# Designing a nanobody against an FMN-binding domain-containing protein

The target was an FMN-binding domain-containing protein from Nitrospirota.

Target sequence: MTVRTWPFVILLAALLAPSTAWAERIWDAELKRYLTEQEMSHAEVFLTEDDALKLMFPTSERIRKDSIHLTPEKKNQIEERIGWKFPEEGFEVFIGETGTKIDGYAMIQNTIGKHKPMTYMVGVDPTGACTNVELLVFREARGSEVRTKRFNAQYEGKTVSDPIRINRDIINISGATMSVRSFSAGVKRVLVLIDEYYLKPIGLGSDSVAARKAEKGFFGMLFGN

Starting nanobody, numbered sequentially along the chain: EVQLVESGGGLVQPGGSLRLSCAASGFDFDEYRMSWVRQAPGKGLEWVAVISRSGKNTDYVDSVKGRFTISRDNAKKSLYLQMNSLRAEDTAVYYCARNSEYDYDYDVEAIDVRGQGTLVTVSS

Computed backbone of the complex, before any changes:
Amino acid sequence: MTVRTWPFVILLAALLAPSTAWAERIWDAELKRYLTEQEMSHAEVFLTEDDALKLMFPTSERIRKDSIHLTPEKKNQIEERIGWKFPEEGFEVFIGETGTKIDGYAMIQNTIGKHKPMTYMVGVDPTGACTNVELLVFREARGSEVRTKRFNAQYEGKTVSDPIRINRDIINISGATMSVRSFSAGVKRVLVLIDEYYLKPIGLGSDSVAARKAEKGFFGMLFGN
Amino acid sequence: EVQLVESGGGLVQPGGSLRLSCAASGFDFDEYRMSWVRQAPGKGLEWVAVISRSGKNTDYVDSVKGRFTISRDNAKKSLYLQMNSLRAEDTAVYYCARNSEYDYDYDVEAIDVRGQGTLVTVSS
């Protein structure tokens, strides 16, 4: 049973499939032309997991693995908050550490661009802000422009309070719209997962201002204004 | 059969208010995000507002922020749009819309069912 589950590592291993020529033409509505045979047949590996982790945690003394396990109830809460349903029932989380301090978090995401998954890593600092997004594997003929620093720097500093959407706070790339949407969906999910599973439990989550505000109101009533 | 029936449109002066309602039937209403979209005369369809399944999370197109409020009542299977401080550019047919379950986006391409619409005219 576990062999057929959705582990991140298994998807990376499946990327070693050989290139094949396709007989069928695919029309790209954004480019207003048919894709070339080369565009239809390749998966490109831009970064390994280890190299991506070095980019996410350049100064950490160690990187620890942890797991998020979604109960049906928590999965529903996450899906409600991010606005889309997803098939995964759990996630691995990488945690950068130096001494007793957490330097940040990173998660691999596999979300579908146009027809095939993109594999990328999202970094998050200890305050819940996105630090970096790095494309690891791209399996589409078009849309790998989401790997450029000009584009992916837009996610830096984003938090769960940001829309993280085209025509809101993310500027699109012509010819790559589905990849940009897919990237944005995965970034939002990571930020929400880190907030819910790592920040809220220690009082540093997105609700901490509301908790402090309620506490200040209570003390104000007790001590008078 | 899935149905969305809008009501509450009409003629109103600039600065006025209207409350749109939508009655939903034929599906599990509380399992879907819901939206309002609009089509001004001679224009394409524009997303206006979205509300999460529980009603706890909302978003708006920038041109209506602070003036419009989307809400829902899952027990009554109803969606609402409170429109205040109406402007001439708000003149449109307003559609109640159900969002696709699996799309992260909530633009007009993410809508899988919409009603027949209710006309809102803002004119002095």
């Amino acid at each position: 049973m576990t062999v057929r589950t959705w582990p991140f590592v298994i998807l990376l291993a499946a990327l070693l499939a050989p290139s094949t020529a396709w007989a069928e033409r695919i029309w790209d509505a954004e480019l207003k032309r048919y894709l070339t045979e080369q565009e239809m047949s390749h998966a490109e590996v831009f970064l390994t997991e280890d190299d991506a982790l070095k980019l996410m945690f350049p100064t950490s003394e160690r990187i620890r693995k942890d797991s998020i396990h979604l109960t049906p109830e928590k999965k529903n809460q996450i899906e409600e908050r991010i606005g889309w349903k997803f098939p995964e029932e759990g996630f691995e989380v990488f945690i950068g550490e130096t001494g007793t301090k957490i330097d940040g978090y990173a998660m691999i995401q596999n979300t579908i661009g146009k027809h095939k998954p993109m594999t990328y890593m999202v970094g998050v600092d200890p305050t819940g802000a996105c630090t970096n997004v790095e494309l690891l594997v791209f399996r589409e003929a078009r849309g790998s422009e989401v790997r450029t620093k000009r584009f992916n720097a837009q996610y830096e500093g984003k938090t769960v309070s940001d829309p993280i959407r085209i025509n809101r706070d993310i500027i699109n790339i012509s010819g790559a719209t589905m990849s940009v949407r897919s990237f944005s969906a995965g970034v939002k999910r990571v930020l929400v997962l880190i907030d819910e599973y790592y920040l809220k439990p220690i009082g540093l989550g997105s609700d901490s201002v509301a908790a402090r505000k309620a506490e200040k109101g209570f003390f104000g009533m007790l001590f008078g204004n | 059969e899935v149905q969305l029936v809008e009501s509450g449109g009409g003629l109103v002066q600039p600065g006025g208010s209207l409350r749109l309602s939508c009655a939903a039937s034929g599906f599990d209403f509380d399992e879907y995000r819901m939206s309002w979209v609009r089509q001004a005369p001679g224009k394409g369809l524009e997303w206006v507002a979205v509300i999460s399944r529980s009603g706890k999370n909302t978003d708006y197109v920038d041109s209506v922020k602070g003036r419009f409020t989307i809400s829902r009542d899952n027990a009554k299977k109803s969606l609402y749009l409170q429109m205040n401080s109406l402007r001439a550019e708000d003149t449109a047919v307003y559609y109640c819309a159900r969002n696709s379950e699996y799309d992260y986006d909530y633009d007009v391409e993410a809508i899988d069912v919409r009603g027949q619409g209710t006309l809102v005219t803002v004119s002095s």

All structures and binding outcomes here were computed by a predictive model, not measured in the lab.

## The basic patch around target Arg165 and Arg181

The D107G variant was flagged as possibly neutral for predicted affinity. Binder Asp107, in CDR3, had formed a salt bridge with target Arg181, which glycine only grazed. That bridge seemed dispensable, perhaps because binder Asp105 also paired with the same arginine. The starting design remained the parent sequence, the base for further changes.

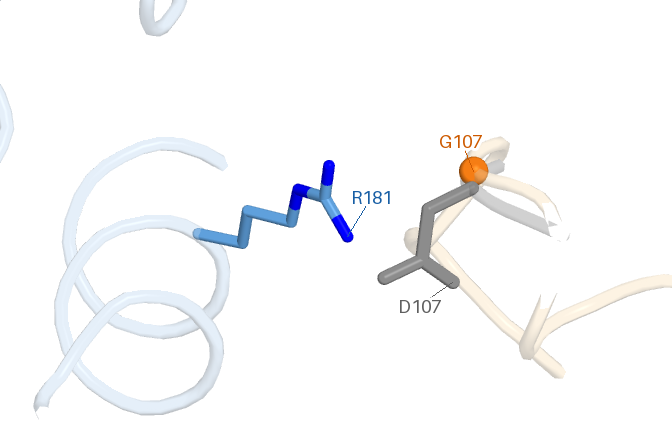
D107G beside target Arg181, with the old binder laid onto the new pose (old side chain gray, new residue orange, target blue). Dashes in these pictures mark polar contacts in a single prediction; some don't hold up in repeat predictions, and the text doesn't count them.

With R33H+Y104W in place, the binder was predicted to bind far worse than the parent sequence. In CDR1, Arg33 had rested on target Gly83 and hydrogen-bonded to its backbone. In CDR3, Tyr104 had nestled among target Trp84, Arg165, Ser184, Ala185 and Lys188, hydrogen-bonding to the backbone of Pro163 and Ile164. The variant could not be placed reliably and was dropped. Histidine may have been too short or tryptophan too bulky, but their effects could not be separated.

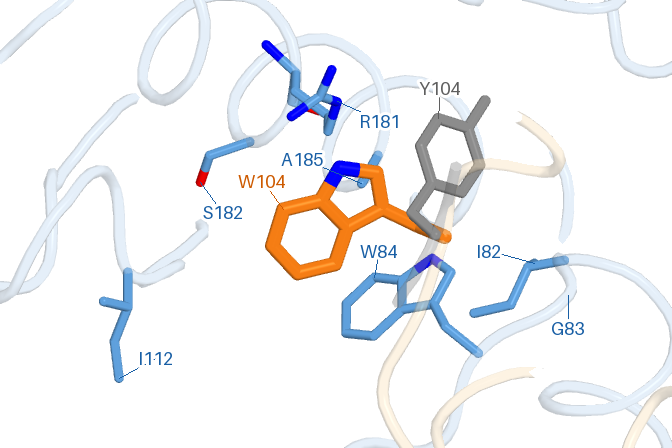
Y104W among target residues including Trp84, Ile112, Arg181 and Ala185.

When the binder was modified through D59Y+D105S, its predicted affinity fell sharply, and the parent sequence stood. Asp59 in CDR2 had formed a salt bridge with target Arg168, and Asp105 in CDR3 another with target Arg181. With both replaced by neutral residues, the model found no convincing binding arrangement. This arginine-rich surface probably needed at least one of the two carboxylates.

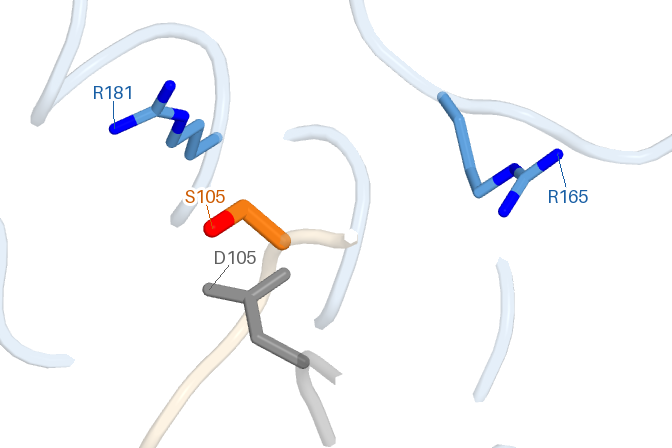
D105S with target Arg165 and Arg181.

According to the model, Y104V likely diminished binding. Valine lacked both the reach of binder Tyr104 and a hydroxyl to offer the target backbone. Its own contacts were unknown, however, because the binder's position on the target was uncertain. The change was not kept.

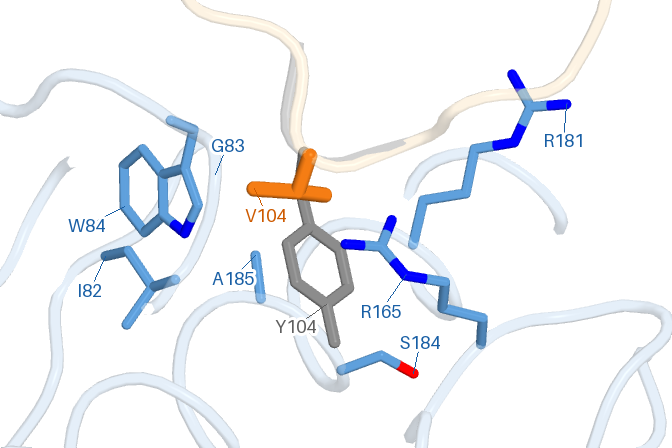
Y104V laid onto the earlier design's pose, near target Trp84, Arg165, Ser184 and Ala185.

## The helix and loop from target Glu80 to Lys85

Against the target, the N57Y+D103Y variant was predicted to outperform the parent sequence. Asn57 in CDR2 had only brushed target Glu80 and Arg81, whereas Tyr57 lay against both, and binder Ser52 now also pressed on Glu80. An aromatic ring can cover the aliphatic stretches of such long, charged side chains. In CDR3, Tyr103 made only glancing contact with target Gly83 and Trp84, as Asp103 had. The contacts pointed toward position 57 without isolating it, and both changes were carried forward.

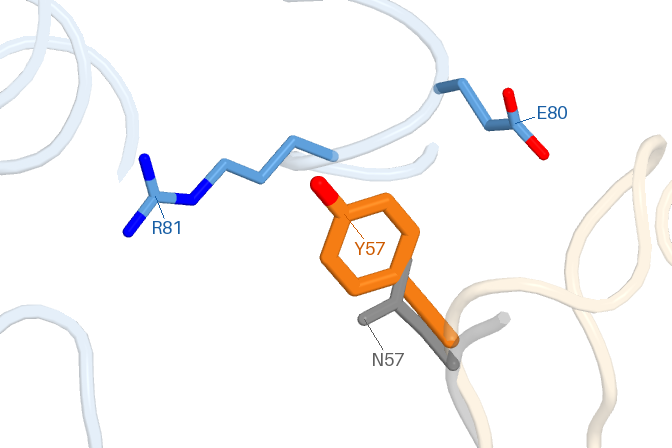
N57Y with target Glu80 and Arg81.

E101P rendered the binder more potent in the model and joined the parent sequence. This CDR3 position gave up a salt bridge to target Lys85, yet kept its packing and its backbone-to-backbone hydrogen bond with that residue. No new contact explained the gain. Proline restricts backbone rotation, so it may have held the loop in a shape suited to this pairing.

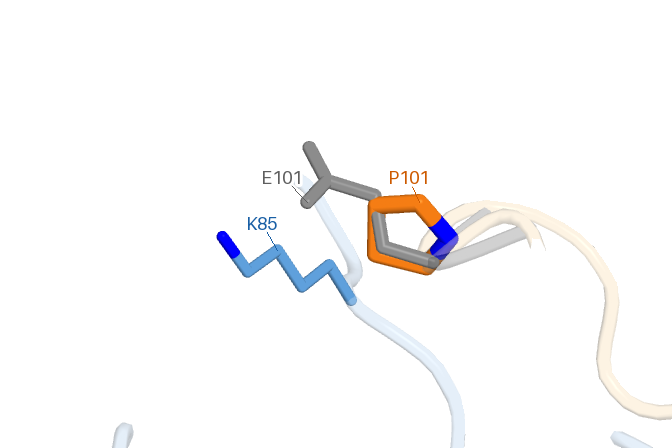
E101P with target Lys85.

The model flagged E31D as probably making no difference to affinity. Binder Glu31, in CDR1, had formed a salt bridge with target Lys85 in the starting design, but by now hardly reached it. The shorter aspartate was just as peripheral, and the parent sequence retained glutamate.

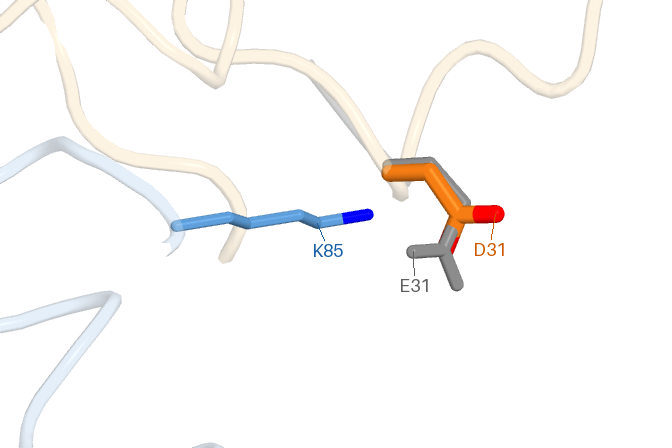
E31D with target Lys85.

With Y57L+E109D in place, the binder was expected to bind worse, and neither change was kept. Binder Leu57 only skimmed target Glu80 and Arg81, while Asp109 in CDR3 preserved the salt bridge that Glu109 made with target Arg181. Binder Ser52 lost its packing on target Glu80, and binder Tyr106 its hydrogen bond to target Arg168. Salt bridges gained by binder Glu31 and Arg53 did not compensate. Losing the ring at 57 was the likelier cause, though it was not tested alone.

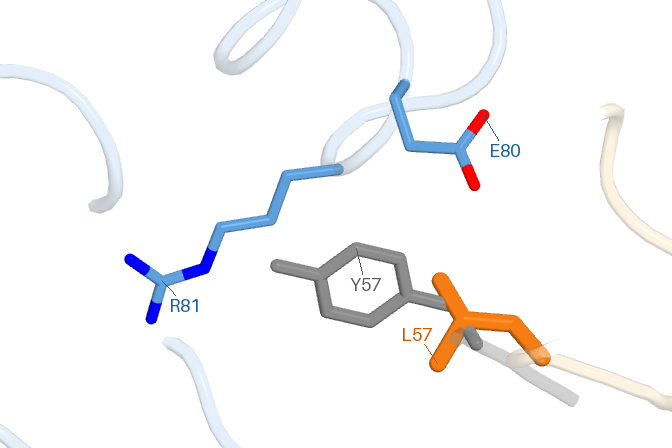
Y57L with target Glu80 and Arg81.

Modifying the binder through T58K+P101E lowered its predicted affinity, so the parent sequence stayed. Neither threonine nor lysine at CDR2 position 58 touched the target consistently, and binder Glu101 kept the same backbone bond and packing with target Lys85 as proline. The contacts therefore did not explain the loss, although it agreed with the earlier preference for proline.

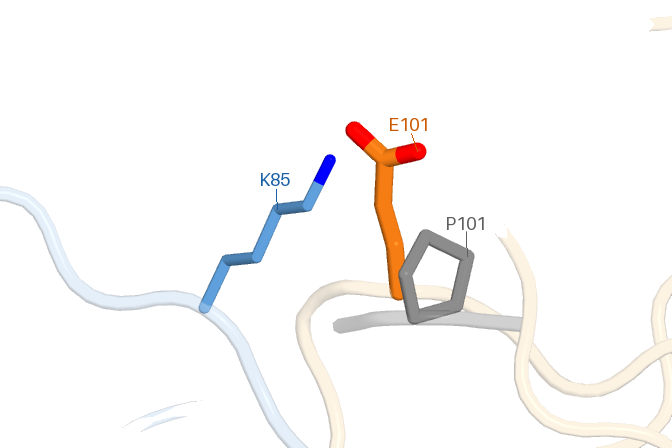
P101E with target Lys85.

From what the model said, P101F likely diminished binding greatly, and it was discarded. Binder Phe101 still leaned on target Lys85, but the hydrogen bond between their backbones was gone. Glutamate and proline had both kept that bond, suggesting that backbone geometry mattered more here than hydrophobic bulk.

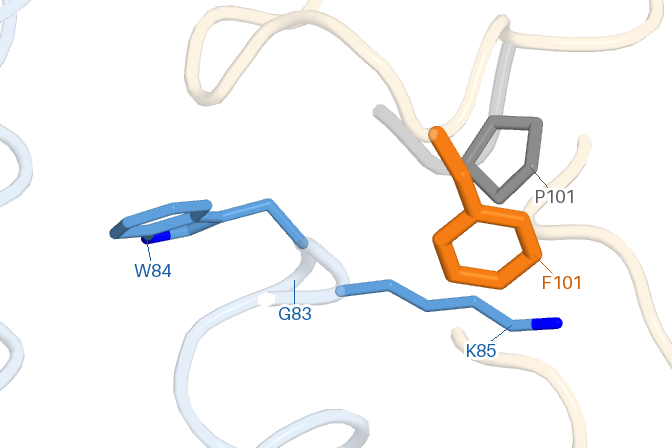
P101F with target Gly83, Trp84 and Lys85.

## The pocket beside target Trp84 and its surroundings

Against the target, the Y104F variant performed worse in the model than the parent sequence and was set aside. Removing the hydroxyl from binder Tyr104 eliminated its hydrogen bonds to target Pro163 and Ile164, and its backbone bond to target Arg165 also disappeared. The ring stayed against target Trp84 and Ala185 but now met Arg181 and Ser182, while binder Tyr106 lost its hydrogen bond to target Arg168. An aromatic ring here apparently benefited from a polar anchor.

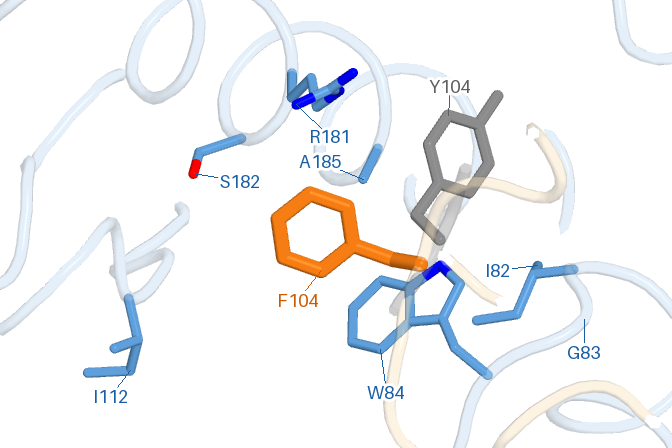
Y104F among target residues including Trp84, Arg181, Ser182 and Ala185.

Y57N+D107Y rendered the binder far less potent in the prediction and was not carried forward. Binder Asn57 made no lasting contact, and Ser52 no longer pressed on target Glu80. Binder Tyr107 exchanged the salt bridge with target Arg181 for packing against target Ile166 and Asn167 and a hydrogen bond to the Ile166 backbone. Since glycine had been tolerated at 107 in the starting design, the missing ring at 57 or the added bulk at 107 seemed likelier causes than the lost charge.

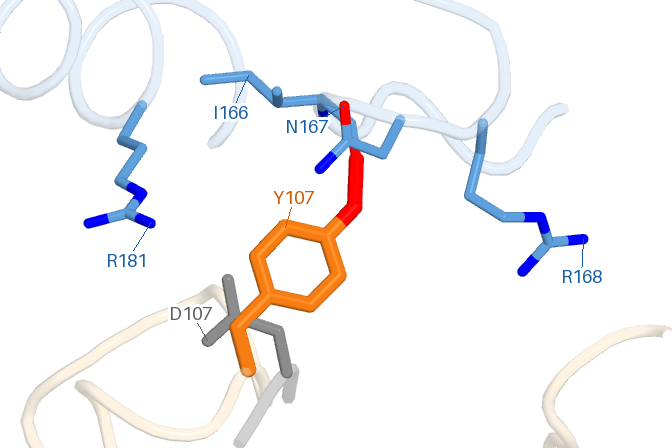
D107Y with target Ile166, Asn167, Arg168 and Arg181.

Y104T was flagged as leaving predicted affinity about level, and the parent sequence was unchanged. Binder Thr104 sat against target Trp84 and Ala185 with none of the tyrosine's hydrogen bonds. Binder Tyr106 also lost its bonds to target Arg165 and Arg168, while binder Asp59 gained a salt bridge to Arg165 that may have compensated. The tyrosine's network was evidently replaceable. Similarly shaped valine had fared worse, but in an earlier parent sequence, so the difference could not be assigned to polarity alone.

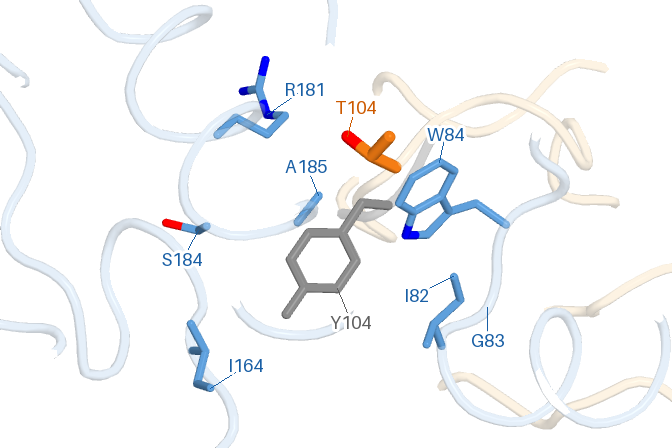
Y104T among target residues including Trp84, Ile164, Ser184 and Ala185.

With E31D+Y102L in place, modelled binding was much the same, and neither change was adopted. In CDR3, Tyr102 had rested against target Lys85, whereas Leu102 merely brushed target Trp84. Binder position 31 went from marginal contact with Lys85 to no consistent contact. Neither original side chain appeared essential.

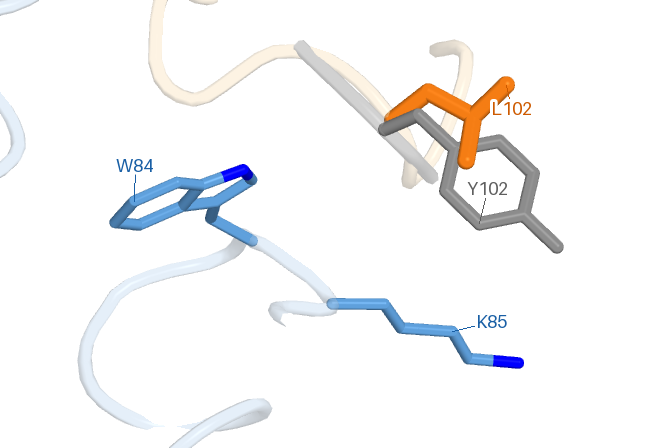
Y102L with target Trp84 and Lys85.

## The CDR2 and CDR3 faces of the interface

Once the binder was modified through S54K+Y57N, its computed affinity fell steeply, and the parent sequence stood. Ser54 in CDR2 had hydrogen-bonded to target Glu80 through both backbone and hydroxyl. Lys54 kept the backbone bond and lay against the glutamate, but formed no salt bridge despite its opposite charge. Binder Asn57 scarcely reached target Glu80 and Arg81. Either change could have hurt, although every variant that removed Tyr57 had lost ground.

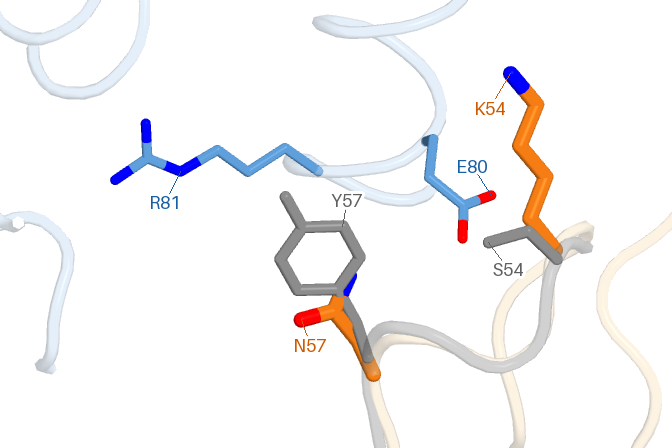
S54K+Y57N with target Glu80 and Arg81.

By the model's account, Y104P likely enhanced binding, and it was kept. Binder Pro104 fitted against target Trp84, Ile112 and Ala185, a nonpolar group suited to its compact ring. The hydrogen bonds of binder Tyr104 and Tyr106 were lost, but so was a potentially repulsive approach between binder Arg33 and target Arg165. That approach had also vanished with phenylalanine and threonine without any gain, so a snug fit and a stiffer loop were more plausible explanations.

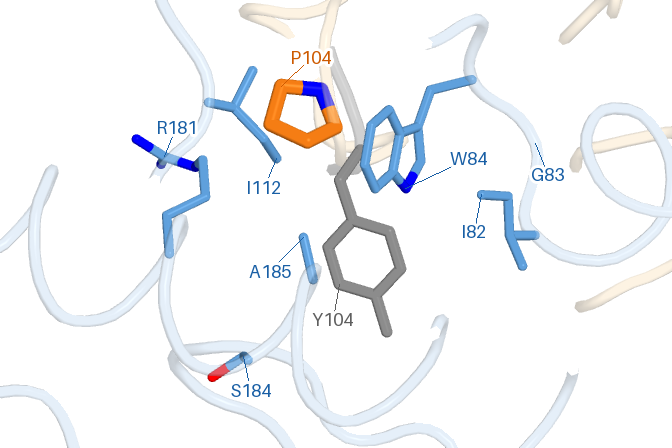
Y104P among target residues including Trp84, Ile112 and Ala185.

## The interface as a whole

The best design carried N57Y+E101P+D103Y+Y104P. It was modelled with confidence and predicted to bind far better than the starting nanobody.

Final sequence: EVQLVESGGGLVQPGGSLRLSCAASGFDFDEYRMSWVRQAPGKGLEWVAVISRSGKYTDYVDSVKGRFTISRDNAKKSLYLQMNSLRAEDTAVYYCARNSPYYPDYDVEAIDVRGQGTLVTVSS

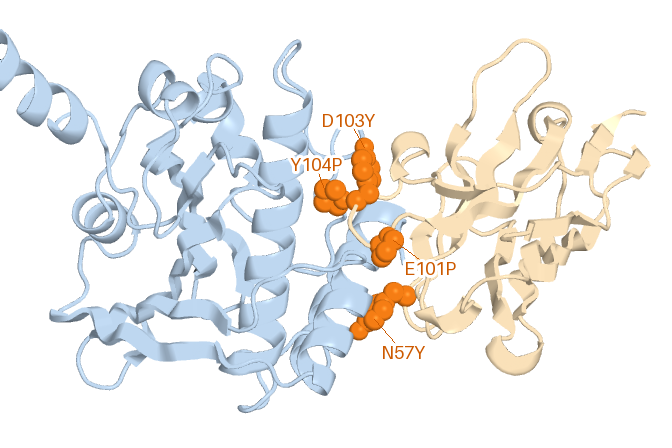
The final complex, with the target pale blue, the binder pale orange and the side chains that differ from the start as orange spheres.

At the target helix bearing Glu80 and Arg81, the predictions favored tyrosine at binder position 57, alongside the small hydrogen-bond donors Ser52 and Ser54. Along the target's Gly83 to Lys85 loop, they favored proline at binder position 101, with its backbone bond intact, and proline at 104, with Arg33 retained. Facing the target's arginines, the favored design kept acidic Asp59 and Asp105. In that complex, binder Asp62 also paired with target Arg168, and binder Tyr103 hydrogen-bonded to target Arg181.

Binder positions 31, 102 and 107 tolerated the smaller residues tried. The predictions argued against phenylalanine at 101 and against phenylalanine or valine at 104. Paired changes gave less direct warnings against removing Tyr57, neutralizing both Asp59 and Asp105, and introducing His33, Lys54, Trp104 or Tyr107.